The target was the delta subunit of ATP synthase from an Oscillospiraceae bacterium. Its binding site was a mostly helical surface, where hydrophobic side chains lay among charged and polar ones.

Target sequence: MAMTDISREYGTALFMLACEENAKKEYGEALSLISEVFAGQPEYALMLASPSISLKDRLSAITEAFGGRVPENVLSYVQLMCEKGRINYFAESAEVYKELLDASERRYVANITSATELTAEEKEKLISKLSDRYGGSVVGEYTVDPALIGGVIVEINGKIMDGSVRSRLQGIKEVMSL

The starting design was a minibinder of 66 residues: MESREERIERILEEAKRLAEEGKDDEAIRILRPLIREAYENGLGSLYFKLMTMLVAVIIQKWVRSR

Modelled complex:
């Protein structure tokens, strides 16, 4: 499904606000519920988009339906979309929000030990490969240990991948193709 | 004599009371036939009011289930 620039703009803006308030999941649940309500009551969504009902009455109805039941910024979000005549983009904007939430929750910390300090390029390549392997965002925590002699040890998601020269010389091998 | 619109508004107030008492399914059960009646009789303003209340009750039911 193609996402419009409007839907991406709105969904991204709300996601950033939710992050600032540490409420990403709460806002996401509210958006999902509102999407389900509009899908189950499509004539109501059409009425909120209809110029034949005054904006004042539509905004008042949104307050009556959602007020005190969803986060205040989510209420304001629905009202803003109504004011701008963009209620028809609400469901798509909620999909954008969900994509951003899903991506943000796929975050891993990699504890990376190397014999010498890794260059910025080497760090970038390593993080890129780990992100591809684990399907998410990876943040590295780097330690230098000259006793490795060469190569790297990576601990991520409870798994240790020991690609060091020291390990191969000691007859203990966990080969990592990095 | 109570008009159709007056009866619908009276029953809407009863649905609001039921929802305030936490009887969400009963409120929904009362609202759905009124919504159909308002639609079939071209009562656009009441139809919008009733749909707003239905949405409010559905959302409140979800909030209570958290």

All the structures and binding effects here came from computation, not from experiment.

The binder met the target with its third helix. Binder residues Tyr47, Phe48, Met51 and Thr52 gathered around the target's Tyr44 and Met47, while Val55 and Ile59 reached toward the target's Phe66. Each trial made a mutation in the reference, meaning the best design up to that point.

## Trial 1: Ile59Phe

Predicted binding was stronger with Ile59Phe, in the binder's third helix. The isoleucine had touched the target's Leu33, Phe66 and Arg69. Phenylalanine kept these and also reached Ile34 and Val70, while neighbouring contacts shifted. The larger ring probably filled this mostly hydrophobic patch more completely. This design became the reference.

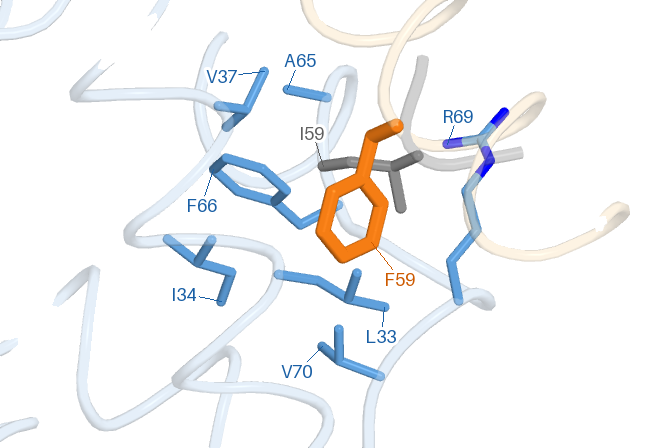
Ile59Phe is shown with the old side chain in gray, the new one in orange, and target residues including Leu33, Ile34, Phe66 and Val70 in blue. Each close-up shows one of several predicted models, with close polar atoms joined by dashes; the text follows the consensus of the predictions, so the two can differ.

## Trial 2: Leu12Arg

Over in the first helix, Leu12Arg was predicted to be tolerated, with little change either way. Leucine had made no lasting contact with the target, and arginine only grazed the target's Glu64. Opposite charges so loosely paired apparently offered little, and the reference stayed as it was.

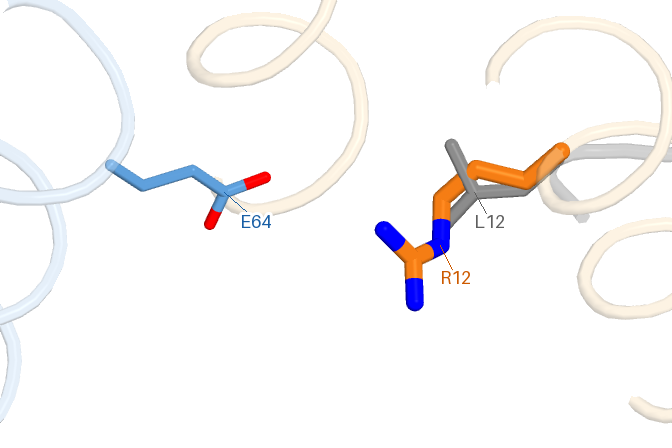
Leu12Arg is shown near the target's Glu64.

## Trial 3: Val55Ile

Back in the third helix, Val55Ile was predicted to be damaging. Isoleucine retained valine's contacts with the target's Val37, Gln41, Tyr44 and Phe66 and added Ala65. Meanwhile, the target's Val37 traded the binder's Ile58 for Phe59. Perhaps the extra carbon crowded a space that valine already filled. Valine remained.

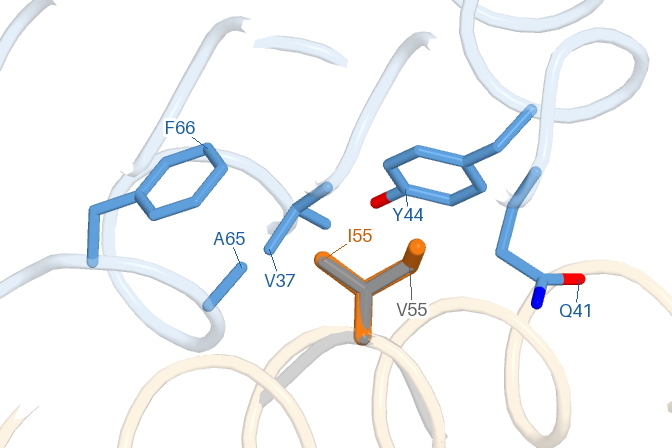
Val55Ile appears among the target's Val37, Gln41, Tyr44, Ala65 and Phe66.

## Trial 4: Trp62Leu

Trp62Leu, toward the end of the same helix, was predicted to be advantageous. Tryptophan had lain against the target's Leu33, Glu36 and Val37, whereas leucine met only Glu36. Why might less contact help? The binder's Phe59 gained the target's Val37, and Ile58 moved from Val37 to Gln41, so removing the bulky ring may have let its neighbours settle. Leu62 joined Phe59 in the reference.

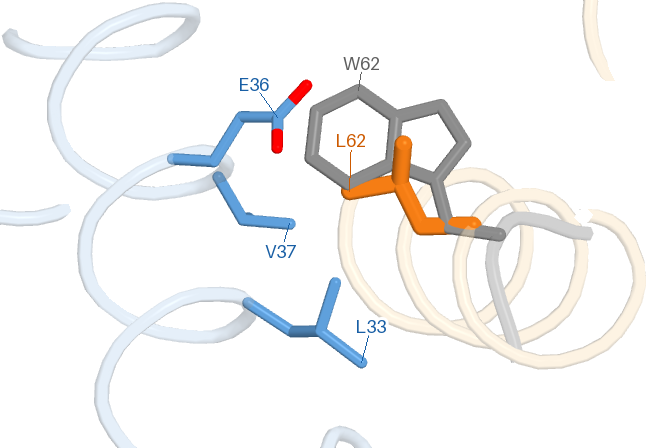
Trp62Leu is drawn beside the target's Leu33, Glu36 and Val37.

## Trial 5: Glu9Ala

With Glu9Ala, in the first helix, predicted binding was essentially unchanged. Neither side chain engaged the target consistently, which probably explained why losing the charge mattered so little. The mutation was not kept.

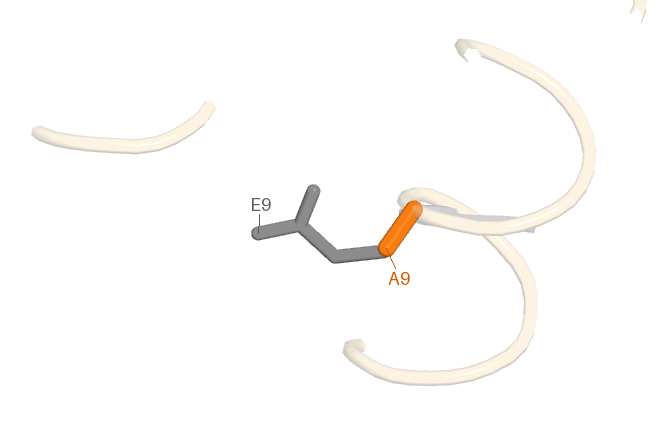
Glu9Ala is shown with no target residue close enough to draw.

## Trial 6: Phe48Ile

Phe48Ile, early in the third helix, made predicted binding weaker. The ring had nestled among the target's Tyr44, Met47, Leu48, Ile53, Arg58 and Ala61, but isoleucine held only Met47 and Ile53. The binder's Thr52 also lost its hydrogen bond to the target's Tyr44. A shorter, branched side chain seemed unable to span this pocket, and Phe48 stayed.

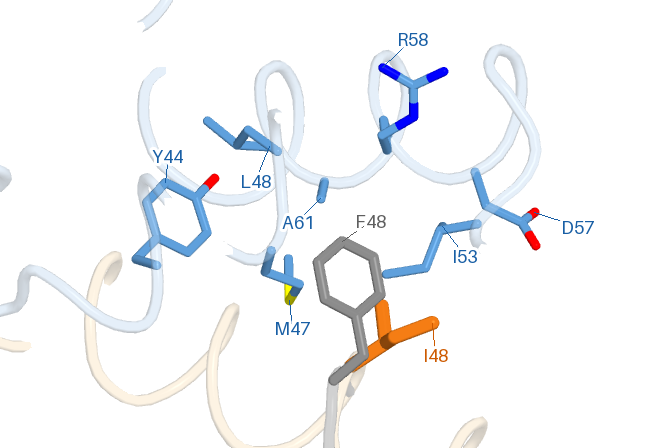
Phe48Ile appears with target residues including Tyr44, Met47, Leu48 and Ile53.

## Trial 7: Leu54Thr

The third-helix mutation Leu54Thr was predicted to be damaging and was dropped. Leucine had merely brushed the target's Gln41, and threonine made no persistent contact, so the contacts explained little. Threonine's lower preference for helices was one possible cause.

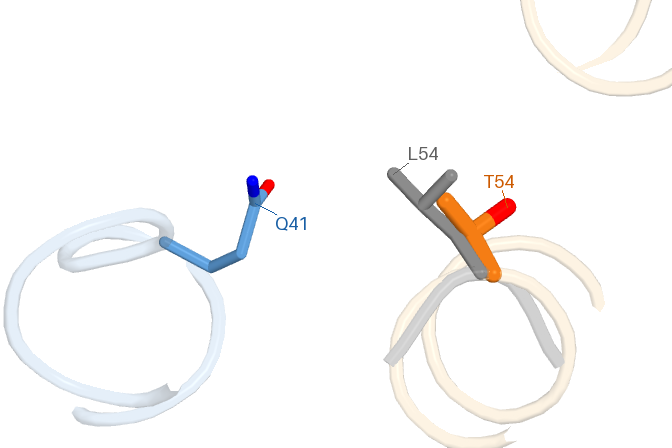
Leu54Thr is shown near the target's Gln41.

## Trial 8: Thr52Val

Predicted binding was far weaker after Thr52Val, also in the third helix. Threonine had hydrogen-bonded to the target's Tyr44 while resting against it, Ala61 and Glu64. Valine, similar in shape but lacking the hydroxyl, lost Tyr44 altogether. The binder's Phe48 also exchanged the target's Tyr44, Leu48 and Arg58 for Asp57. This suggested that the hydrogen bond helped organize the surrounding pocket. The reference kept threonine.

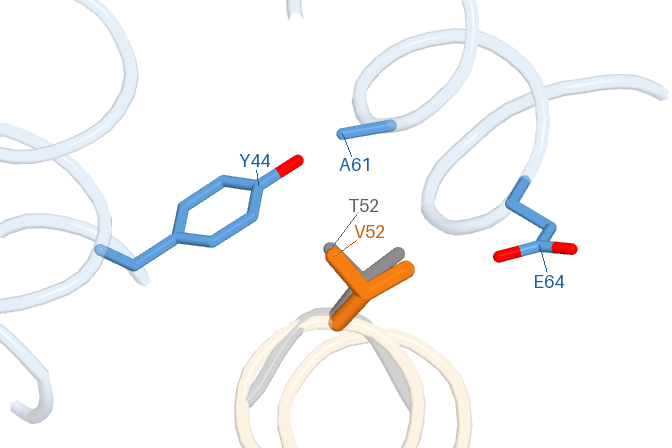
Thr52Val is drawn with the target's Tyr44, Ala61 and Glu64.

## Trial 9: Ile11Glu

Ile11Glu put a charge into the first helix and was predicted to be tolerated, without clear gain or loss. The chemical change was considerable, but neither residue held a contact with the target. The reference was left alone.

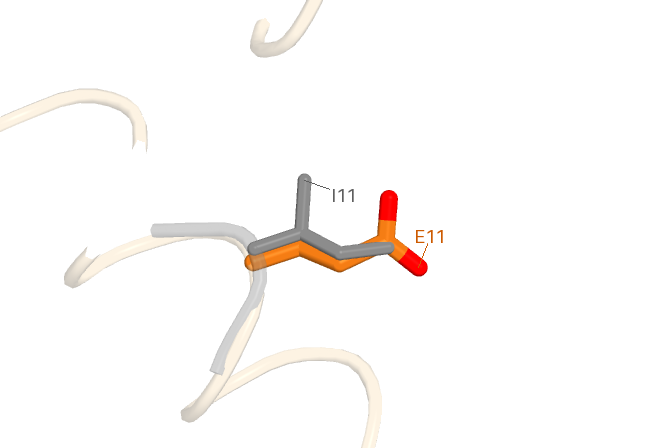
Ile11Glu appears without target residues, none being near enough to draw.

## Trial 10: Phe48Met

In the third helix, Phe48Met was predicted to be damaging. Methionine kept the target's Met47 and Ile53 and found Asp57, but gave up Tyr44, Leu48, Arg58 and Ala61. As with isoleucine, the hydrogen bond from the binder's Thr52 disappeared. Both results suggested that this pocket needed a broad, flat ring as well as hydrophobicity, and phenylalanine was retained.

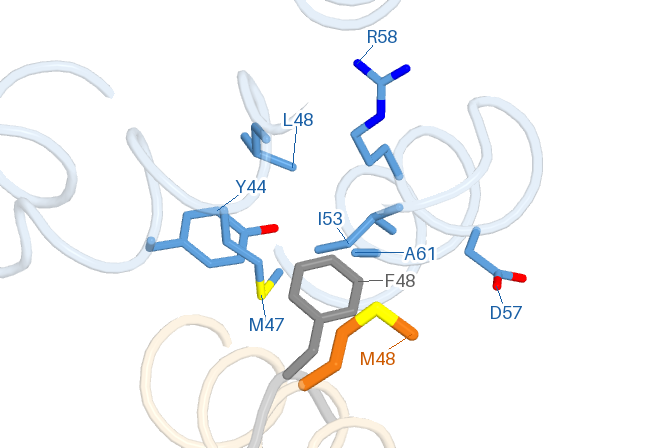
Phe48Met is shown among target residues including Tyr44, Met47, Ile53 and Asp57.

## Trial 11: Ile58Tyr

Ile58Tyr, farther along that helix, left predicted binding much weaker. Tyrosine preserved isoleucine's contact with the target's Gln41 and added Val37. Yet some distance away, the binder's Phe48 lost the target's Tyr44, Leu48 and Arg58 and met Asp57 instead. The bulkier residue may have shifted how the whole helix sat. It was discarded.

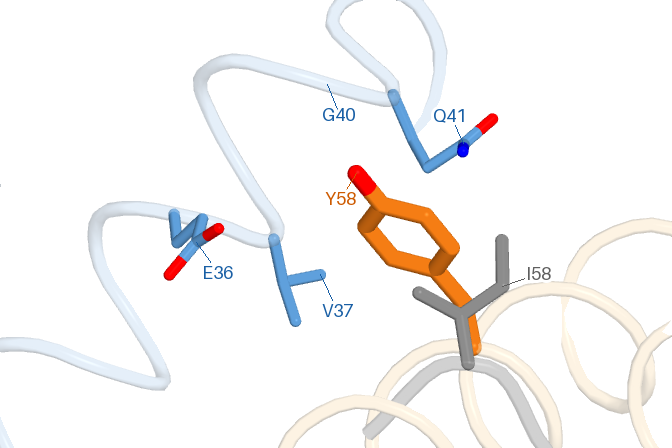
Ile58Tyr appears beside the target's Glu36, Val37, Gly40 and Gln41.

## Trial 12: Arg66Gln

At the binder's C-terminal tail, Arg66Gln was predicted to be advantageous. Arginine had formed salt bridges with the target's Glu29 and Glu36 and leaned on Leu33, while glutamine kept only Leu33. Exposed salt bridges often contribute little because water competes for the charges, but the contacts did not explain an improvement. Gln66 entered the reference alongside Phe59 and Leu62.

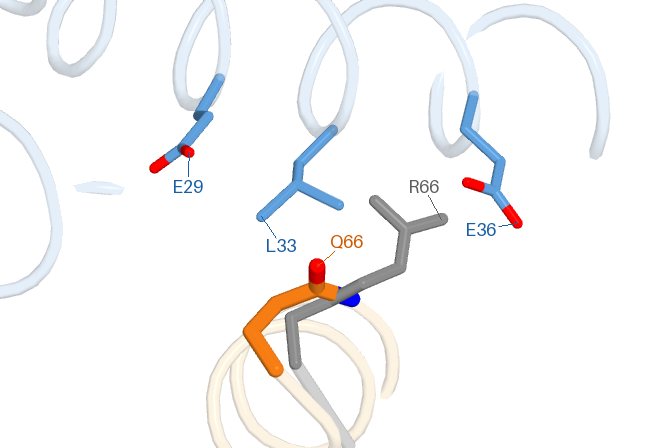
Arg66Gln is drawn with the target's Glu29, Leu33 and Glu36.

## Trial 13: Thr52Ala

Thr52Ala, back in the third helix, was predicted to be severely damaging. Alanine lost the hydrogen bond to the target's Tyr44 and only skimmed that residue, Ala61 and Glu64. The binder's Phe48 again parted from the target's Tyr44 and Leu48. Since neither a similar-sized nor a smaller side chain could stand in, the hydroxyl looked like the decisive feature. Thr52 remained.

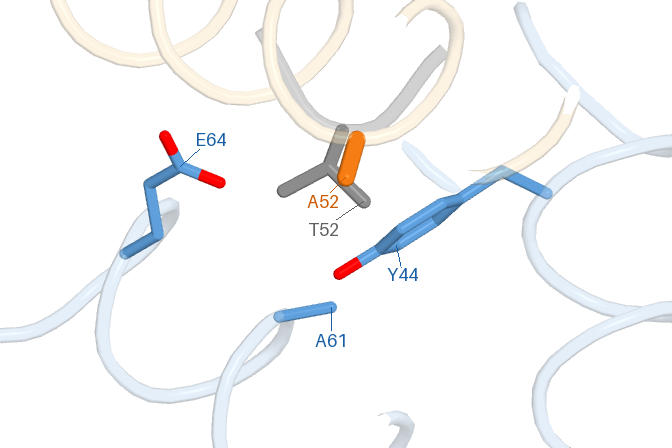
Thr52Ala is shown with the target's Tyr44, Ala61 and Glu64.

## Trial 14: Ala56Trp

One helical turn along, Ala56Trp gave weaker predicted binding. Alanine had sat against the target's Ala65. Tryptophan added contact with Arg69, including a backbone hydrogen bond, but the binder's Thr52 lost touch with the target's Glu64. Accommodating so large a ring may have cost more than the new contacts returned, and alanine stayed.

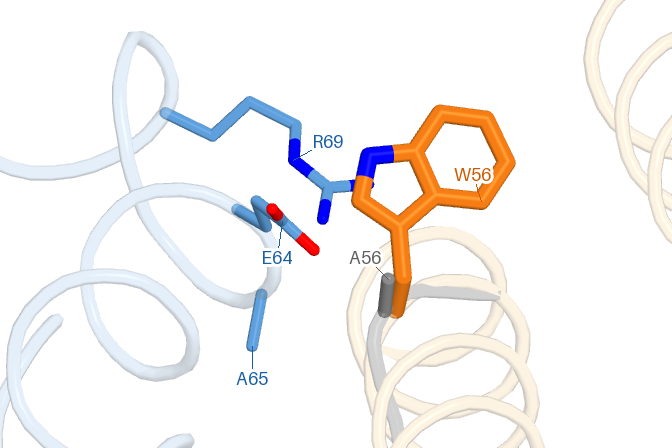
Ala56Trp appears next to the target's Glu64, Ala65 and Arg69.

## Trial 15: Met51Leu

Met51Leu, on the same helix, was predicted to be damaging. Methionine had reached the target's Glu43, Tyr44 and Met47, and leucine lost Met47. The longer, more flexible chain probably followed this surface better. The mutation was set aside.

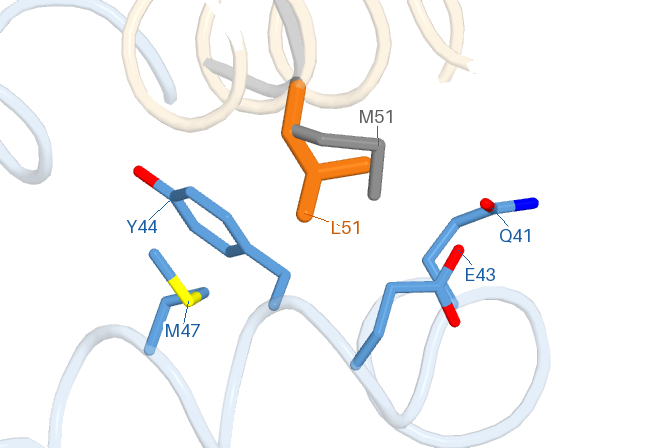
Met51Leu is drawn among the target's Gln41, Glu43, Tyr44 and Met47.

## Trial 16: Leu62Phe

Predicted binding was weaker with Leu62Phe, late in the third helix. Phenylalanine kept leucine's contact with the target's Glu36 and added Val37, which tryptophan had also touched. Both aromatic residues thus fared worse than leucine despite reaching more of the target, suggesting that a ring fitted awkwardly here. Leucine was retained.

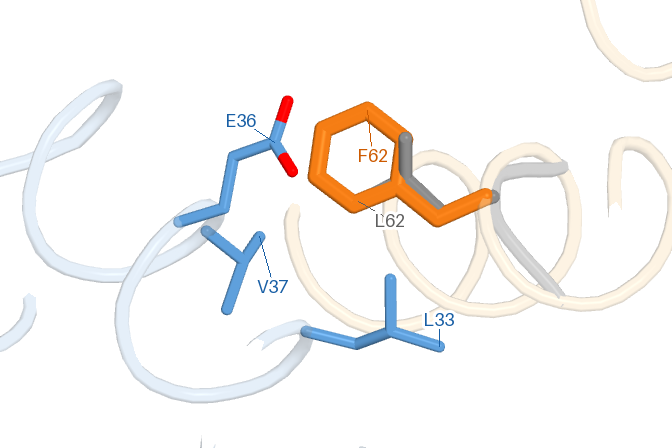
Leu62Phe is shown beside the target's Leu33, Glu36 and Val37.

## The resulting design

The best design carried Ile59Phe, Trp62Leu and Arg66Gln. Its predicted binding was far stronger than that of the starting design, and its interface was modelled with confidence.

Final sequence: MESREERIERILEEAKRLAEEGKDDEAIRILRPLIREAYENGLGSLYFKLMTMLVAVIFQKLVRSQ

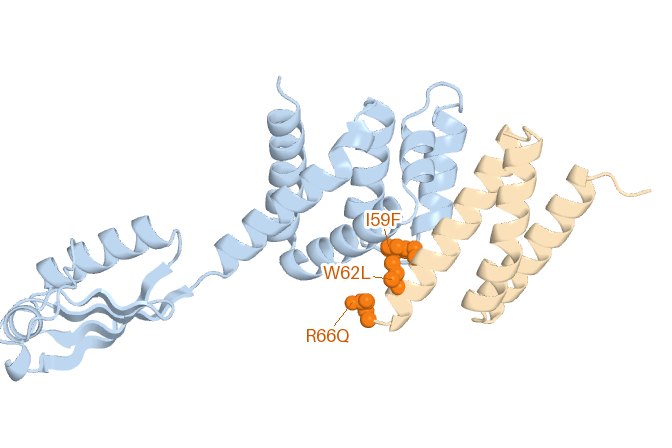
The final complex shows the target in pale blue and the binder in pale orange, with the side chains of Phe59, Leu62 and Gln66 as orange spheres.

So what did this target want from a binder? The predictions favored a helix anchored by aromatic rings, with Phe48 in the pocket around the target's Tyr44 and Leu48, and Phe59 against the target's Leu33, Ile34, Phe66 and Val70. Between those anchors, they strongly favored Thr52, whose hydroxyl could hydrogen-bond to the target's Tyr44.

Around that core, the preferred binder residues were a flexible methionine at 51, leucine at 54, a compact valine at 55 and a small alanine at 56, with aliphatic side chains at 58 and 62 and glutamine over arginine at 66. The first-helix positions tested made little difference. The changes to avoid, according to the predictions, were removing the hydroxyl at 52 or the ring at 48, and adding bulk at 55, 56, 58 or 62, even when that bulk brought new contacts.